Changing a minibinder against the ferredoxin AndAb

The target is AndAb, the ferredoxin subunit of anthranilate 1,2-dioxygenase from Aquincola.

Target sequence: MKEPTMSQWQDVGDTAAFQEDEPRAVTVAGEPVAVVRQGDEFFAVHDICTHEVARLSEGFVEDGCIECPLHQGLFDLRTGQARKAPCVTPVRVYKTRVQGGRLEVQAP

Starting binder sequence: SRARLERIIPRLKRYYREYRPYMSGEAAEALLEYIRAAERGESAGRLERLVERFERFMDPNKPIDIYILNAARHGAKAQERLSQ

Predicted structure:
Amino acid sequence: MKEPTMSQWQDVGDTAAFQEDEPRAVTVAGEPVAVVRQGDEFFAVHDICTHEVARLSEGFVEDGCIECPLHQGLFDLRTGQARKAPCVTPVRVYKTRVQGGRLEVQAP
Amino acid sequence: SRARLERIIPRLKRYYREYRPYMSGEAAEALLEYIRAAERGESAGRLERLVERFERFMDPNKPIDIYILNAARHGAKAQERLSQ
């Protein structure tokens, strides 16, 4: 029997360690993920820009989007949708939750 | 904006520390001057001129130089917002 596939929530740290609008790289199920805090919400997107190999966690957050540090393309943090050229392909979005002051990210 | 600038400075210091041996002397010097100017709270115009100097001497084929340029531009913008 193959190991059952389950939605797994991975603890990625104390919510206090995540500062407003500052992307932080974490590893979720072996994949690099950029986490962004906005108030009491936490957004998680795949850390690799879909246009070129660049880490979104090294970019900046503007108006609910994360900016690719190489080409200044924008991705919507809530939906992963590309919002500004040259980026056109969405980035993967991960679900998040807070449990007892800990941020958790759902593995795919 | 102040929080963003305070975060940008350590990020630029990390880039300088880790990648100085791989930068041209002129680009590294511009980055170091930028960091010092930003720490002193010098004007957005001063920071922008240092960004332009870094861009002149950086290697556009090196991702780290582009990361530095992008972060420095955000820093100059953050400083501009603080003085408004």

Every structure and outcome here is a computed prediction, with no laboratory measurement behind it.

Step 1. Is R4K+R7Y+P63A+Y67E worth making in the binder? Probably not; binding is predicted to fall sharply. In helix 1, binder R4 reaches target F60, V61 and E62, and R7 rests against target E22. In helix 4, P63 only grazes target L70, while Y67 hydrogen-bonds to the target's R55 backbone and lies against its E58, P69 and L70. The variant has no reliable pose, but glutamate would plausibly be repelled by target E58. The start remains the running best.

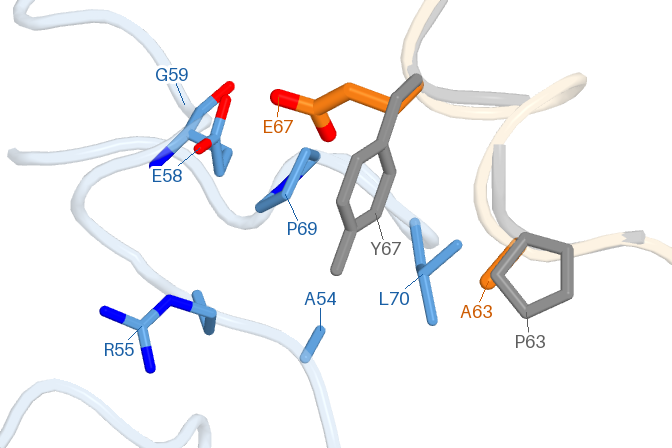
Y67E and P63A overlaid on the earlier pose near target R55, E58, P69 and L70, with old side chains gray, new ones orange and target residues blue. Only one of the repeated predictions is pictured each time, with dashes for its possible hydrogen bonds; the text counts only contacts that most of the models share.

Step 2. Does R4G+R14K reduce the binder's hold on the target? Yes, the predicted hold is greatly reduced. Binder R4 forms a salt bridge with target E62, hydrogen-bonds to the target's V61 backbone and leans on its F60; R14 pairs with target E58. Glycine has no side chain to do this and can loosen a helix, while lysine keeps the charge with less reach. No dependable pose shows which matters more.

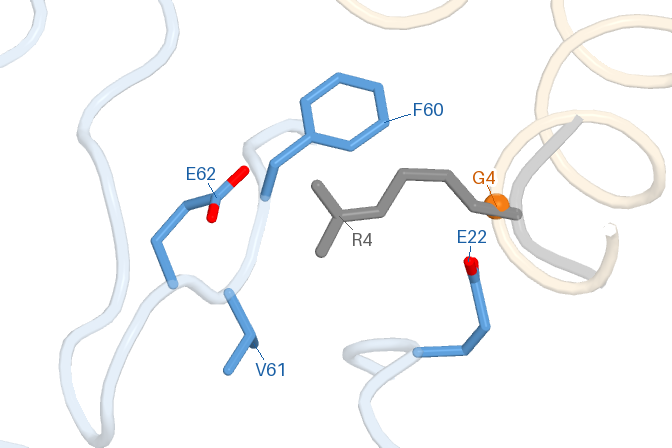
R4G overlaid on the earlier pose beside target F60, V61 and E62.

Step 3. Is R4H+I66K predicted to improve on the running best? No, the two are roughly equal. Binder H4 still touches target F60 but gives up the bonds to target V61 and E62. In helix 4, K66 meets target L70 as isoleucine did, presumably through its carbon chain. Binder N70 gains contacts with target P69 and Q72, which may offset the losses. Neither change is kept.

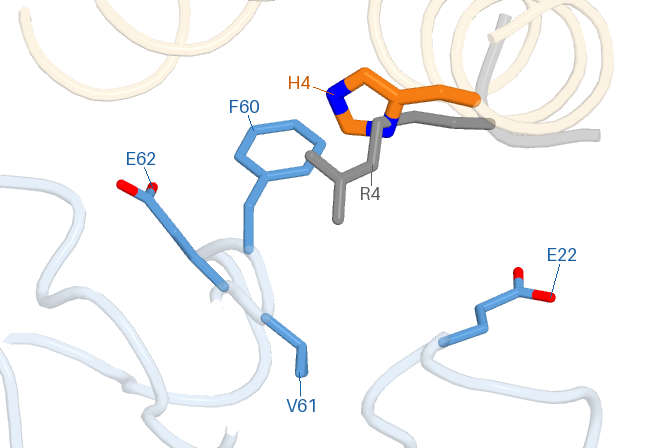
R4H beside target F60, V61 and E62.

Step 4. Up, down or flat: where does R7K+R11D send predicted binding? Down. Binder R11, in helix 1, hydrogen-bonds to the backbone of target E58 and G59 and lies against target E58 and F60. Aspartate is short, cannot donate those bonds and brings negative charge to an acidic surface. That seems costlier than lysine replacing binder R7 near target E22, though the variant's placement is uncertain.

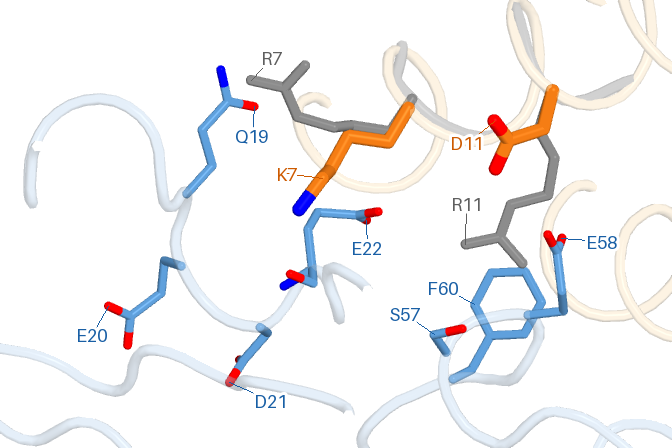
R11D and R7K overlaid on the earlier pose near target E22, E58 and F60.

Step 5. What happens to binding with R11L+R14H+Y15F+R81L? It is predicted to go down. Three of these changes remove polar groups that hold target E58: binder R11 bonds to its backbone, R14 pairs with its charge and Y15 hydrogen-bonds to it. Leucine and phenylalanine cannot replace such bonds, and histidine is mostly uncharged. Binder R81, in helix 4, has no lasting target contact. With no clear pose, this explanation is an inference.

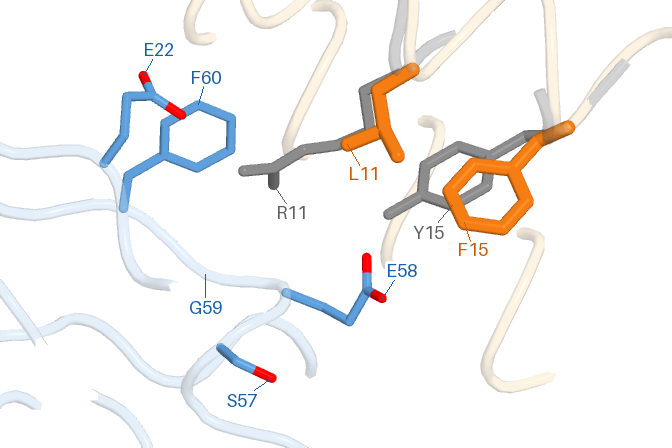
R11L and Y15F overlaid on the earlier pose near target E58, G59 and F60.

Step 6. Is R4L+Y15I likely to strengthen binding? No, it is predicted to weaken it greatly. Binder R4 and Y15 sit at opposite ends of the contact stretch of helix 1, bonding to target E62 and E58 respectively. Hydrocarbon side chains cannot satisfy either carboxylate, so both ends may come loose. No convincing complex is modelled.

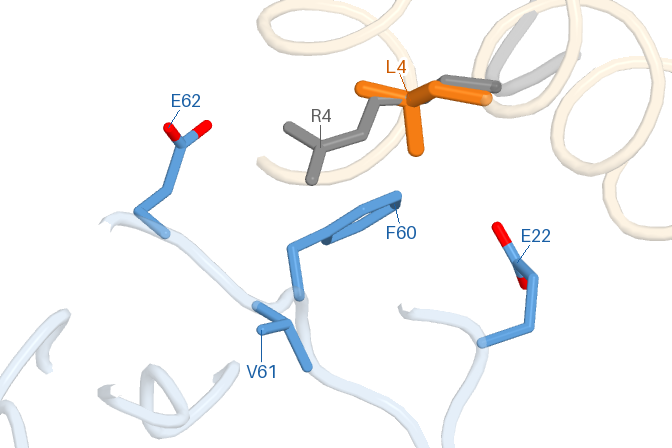
R4L overlaid on the earlier pose beside target F60, V61 and E62.

Step 7. Would R7T+Y15K be worth adopting? Probably not; a fall in binding is predicted. Threonine is much shorter than binder R7, which lies against target E22, and it removes positive charge near an acidic loop. Lysine gives up the hydrogen bond from binder Y15 to target E58, although its charge could suit that partner. The pose is too uncertain to assign blame.

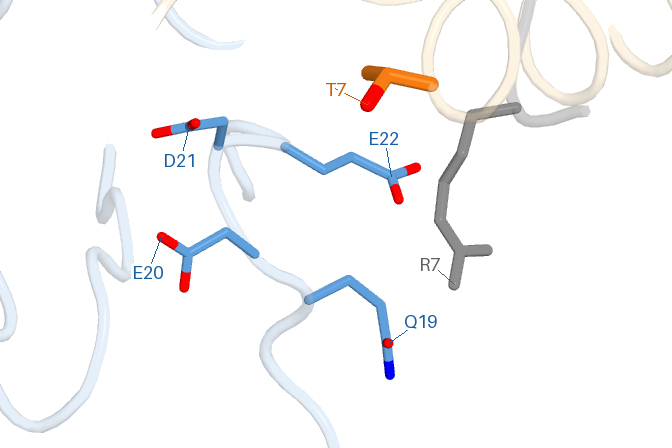
R7T beside the target loop containing E20, D21 and E22.

Step 8. Does S43A+P63I loosen the binder's grip? No, the predicted grip becomes firmer. Binder I63 settles against target L70, which proline only brushed, and two hydrophobic side chains make a sensible match. Binder N70 trades its hydrogen bond to target E67 for one to Q72 and also meets target P69. Position 43, in a binder loop, stays clear of the target, but its share cannot be separated. Both changes enter the running best.

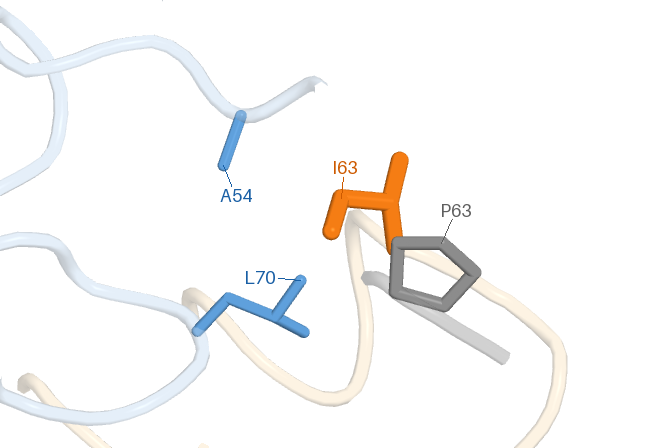
P63I beside target A54 and L70.

Step 9. Does the prediction put R7Q+R14L+I63L+Y67F ahead of the running best? No, it is a large step backward. The binder loses positive charge near target E22 and its R14 salt bridge to target E58, while the side chain against target L70 changes shape. Phenylalanine keeps the ring of binder Y67 but lacks the hydroxyl to bond with the target's R55 backbone. Any of these could contribute, and no trustworthy pose separates them.

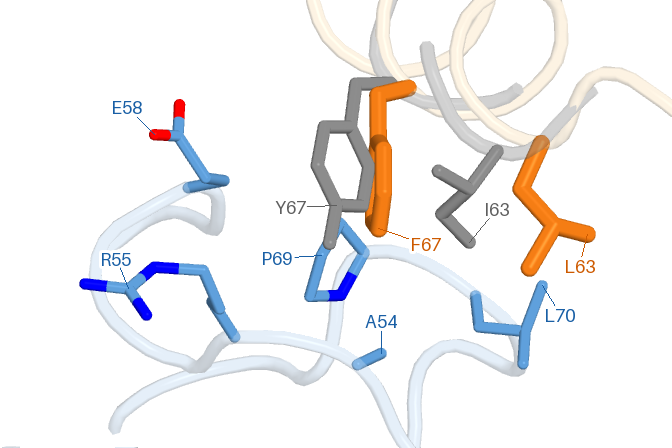
Y67F and I63L overlaid on the earlier pose near target R55, E58, P69 and L70.

Step 10. Is predicted binding up, down or flat with P10A+A76L? Up. Neither binder position, in helix 1 and helix 4 respectively, steadily touches the target before or after. Binder R7 and Y15 even lose packing against target E22 and E58, so contacts do not explain the gain. Replacing a proline may steady helix 1, but that is a guess. Both changes join the running best.

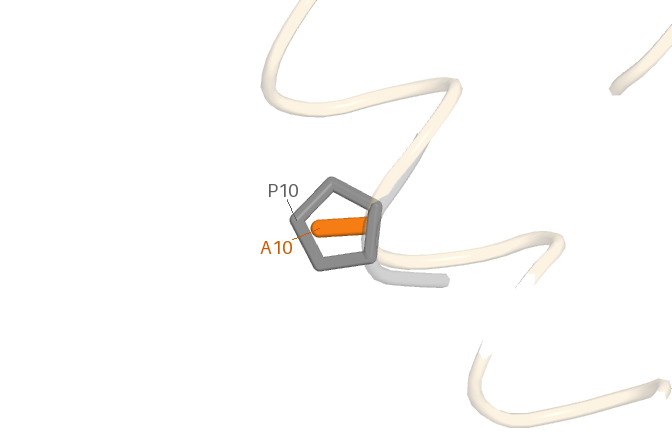
P10A in the binder, with no target residue near enough to be drawn.

Step 11. What becomes of binding with R7E+Y67V? It is predicted to drop steeply. Binder R7 only skims target E20, D21 and E22, but glutamate here puts a like charge close to E22. Binder V67 keeps contact with target P69 while losing tyrosine's bond to the target's R55 backbone and its packing on E58. Repulsion and lost reach probably both count.

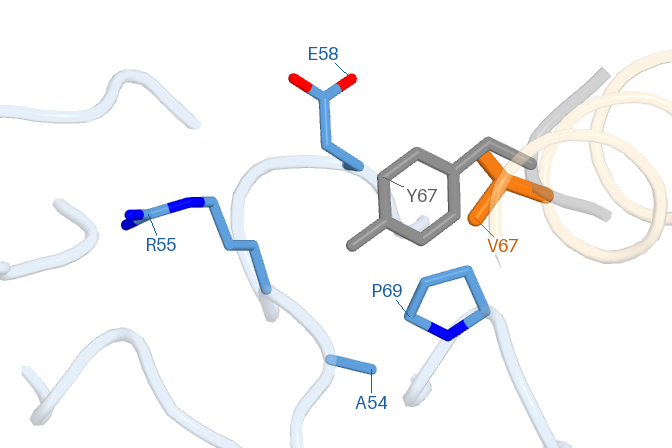
Y67V near target R55, E58 and P69.

Step 12. Is R4L+R7G likely to make binding stronger? No, weaker binding is expected. Binder L4 loses the salt bridge to target E62 and finds no steady contact in exchange. G7 gives up arginine's light touch on the target's acidic loop and may make helix 1 more flexible. Binder Y15 regains packing against target E58, apparently too little to compensate.

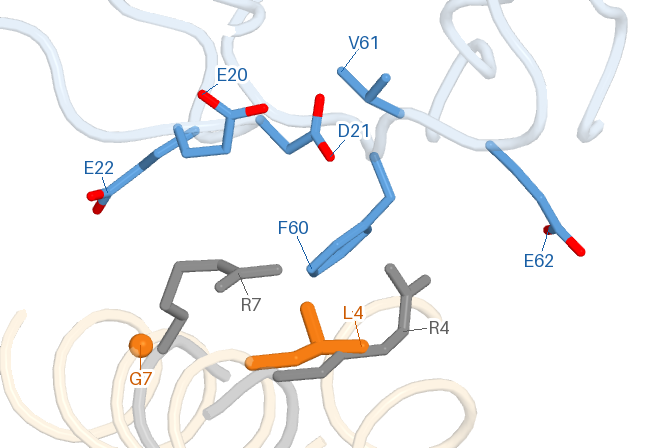
R4L and R7G near target E22, F60 and E62.

Step 13. How about Y67F+N70H: is it worthwhile? Probably not; predicted binding falls a long way. These binder residues sit a turn apart in helix 4 and both touch target P69. Y67 also hydrogen-bonds to the target's R55 backbone, and N70 to its Q72. Losing the hydroxyl and swapping a small amide for a ring may upset both bonds, though no firm pose confirms it.

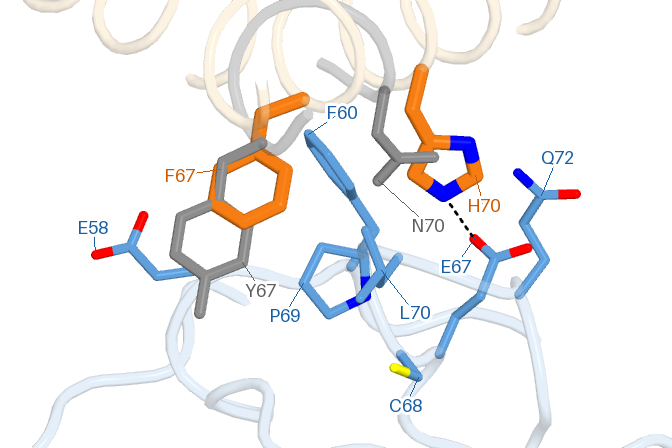
N70H and Y67F near target E58, E67, P69 and Q72.

Step 14. Does R11H+Y15K+Y67W+H74T weaken the hold on the target? Yes, the modelled hold is far weaker. Binder H74, in helix 4, lies against target F60 and hydrogen-bonds to target E62 and E67, a span threonine is unlikely to cover. Histidine shortens binder R11, tryptophan enlarges Y67 and drops its hydroxyl, and lysine replaces Y15 beside target E58. With so much altered and no settled pose, no single change can be blamed.

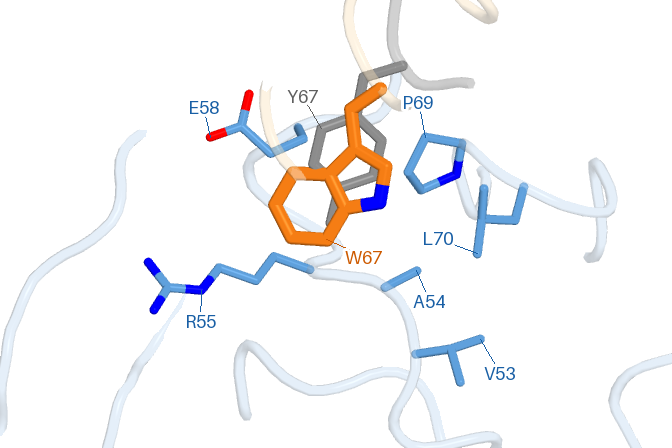
Y67W near target R55, E58, P69 and L70.

Step 15. Is Y67L+N70M a predicted improvement over the running best? No, it falls far behind. Leucine and methionine could in principle cover target P69, but neither replaces the hydrogen bonds from binder Y67 and N70 to target R55 and Q72. The variant cannot be placed reliably. Together with step 13, this suggests that hydrophobic contact alone is not enough here.

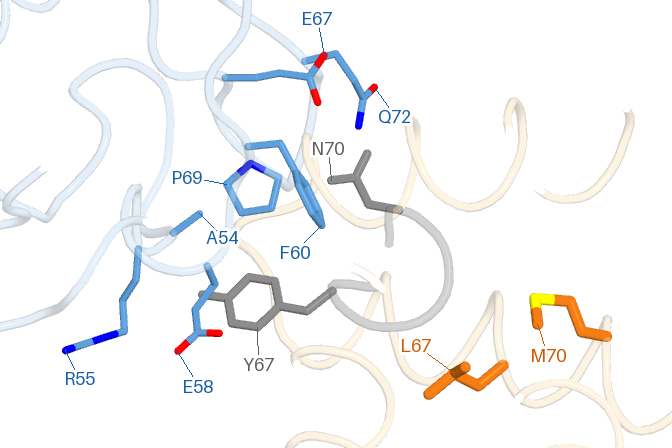
Y67L and N70M overlaid on the earlier pose near target R55, P69 and Q72.

Step 16. Up, down or flat: what is predicted for Y15L+E18R? Down, by a lot. Binder L15 loses tyrosine's hydrogen bond to target E58, and position 18, a turn further along helix 1, has no steady target contact as either residue. Binder R14 also loses its salt bridge to E58, and N70 slips off target P69. Leaving target E58 without these polar partners is a plausible cause.

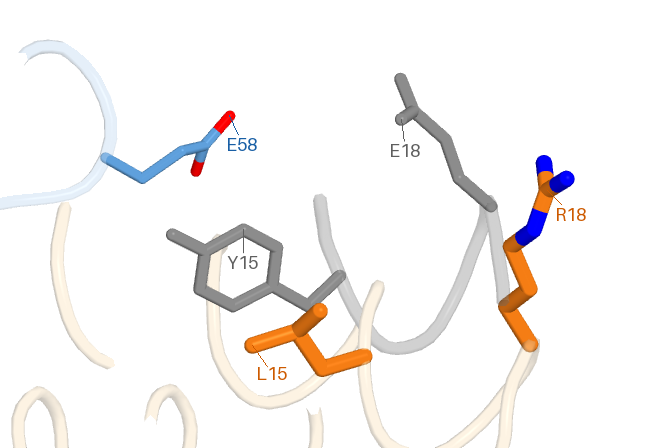
Y15L and E18R near target E58.

Step 17. How does binding respond to R11Y+Y67E? It is predicted to decline sharply. Tyrosine might still cover target F60, but is unlikely to reproduce the bonds from binder R11 to the target's E58 and G59 backbone. As in step 1, glutamate at binder position 67 removes a ring and would bring negative charge toward target E58. No credible pose is available to check either idea.

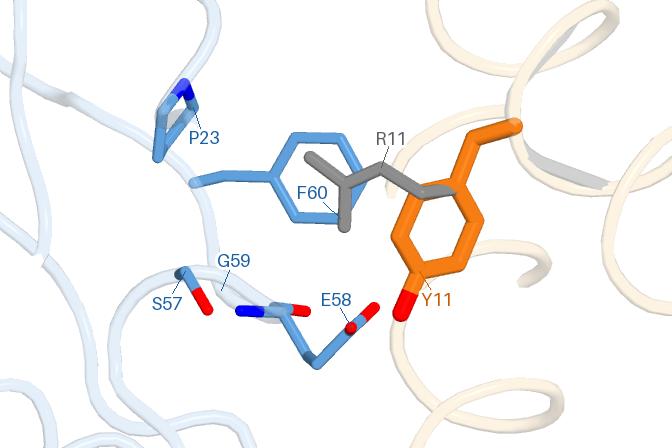
R11Y overlaid on the earlier pose near target E58, G59 and F60.

Step 18. Is Y15V+Y67H likely to tighten binding? No, a large loss is predicted. These two binder tyrosines both contact target E58, one from helix 1 and one from helix 4. Valine cannot hydrogen-bond through its side chain, and histidine, although aromatic and polar, may be too short to reach the target's R55 backbone. The variant's position on the target is unresolved.

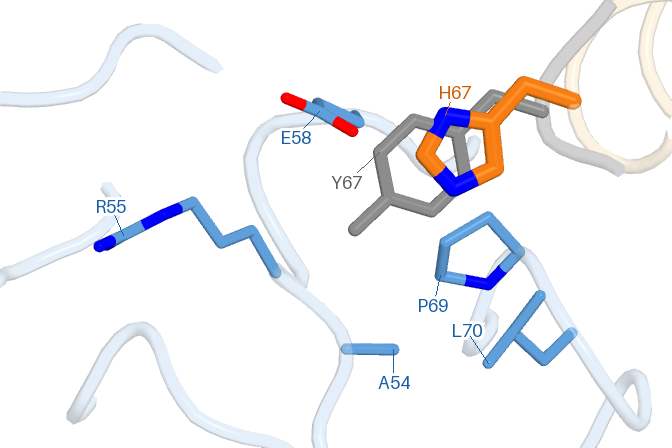
Y67H near target R55, E58 and P69.

Step 19. Is I8V+Y15K+L32A+Y34F worth taking on? Probably, yes; a gain in binding is predicted. Binder V8 keeps isoleucine's contact with target F60, and K15 replaces a hydrogen bond to target E58 with a salt bridge. Binder R14 switches from target E58 to E22, and R4 regains packing on target F60. Positions 32 and 34, in binder helix 2, stay off the interface. The new charge pairing may help, but Y15K also appears in the losing steps 7 and 14, so it cannot take the credit alone. All four changes are kept.

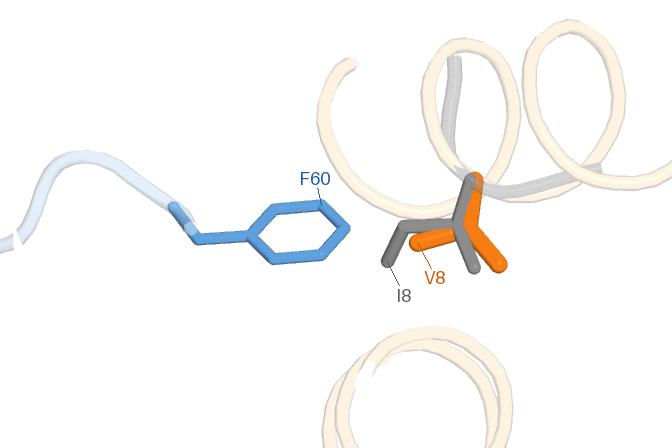
I8V beside target F60.

The design from step 19 is the best overall and is predicted to bind far better than the start, with a confidently modelled interface. It carries I8V+P10A+Y15K+L32A+Y34F+S43A+P63I+A76L.

Final binder sequence: SRARLERVIARLKRKYREYRPYMSGEAAEALAEFIRAAERGEAAGRLERLVERFERFMDPNKIIDIYILNAARHGLKAQERLSQ

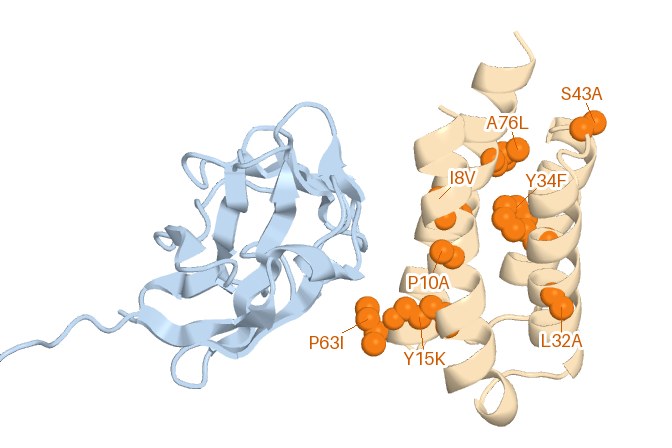
The final complex, with the target pale blue, the binder pale orange and side chains that differ from the start as orange spheres.

The predictions favor a binder that covers the target's exposed F60 and meets the surrounding glutamates with positive or hydrogen-bonding side chains. Binder R4, V8, R11, A71 and H74 enclose that ring. R4 pairs with target E62, R11 and R14 with target E22, and K15 with target E58, while H74 hydrogen-bonds to target E62 and E67. Position 15 seems to need a long polar side chain, tyrosine or lysine. Position 4 has some latitude, since histidine holds level alongside I66K.

In helix 4, the predictions favor tyrosine at binder position 67, bonding to the target's R55 backbone, and asparagine at 70, bonding to target Q72, with both against target P69. Target L70 takes nonpolar contact from binder I66. Isoleucine at 63 arrives in an improving step, though it is not among the final design's main contacts.

Every variant that replaces binder R7, R11, R14, Y67 or N70 is predicted to bind less well, although none of those changes is tested alone. The predictions argue against acidic residues at binder positions 7, 11 and 67, against glycine at 4 or 7, and against purely hydrophobic side chains where 4, 11, 14 and 15 face the target's carboxylates and backbone.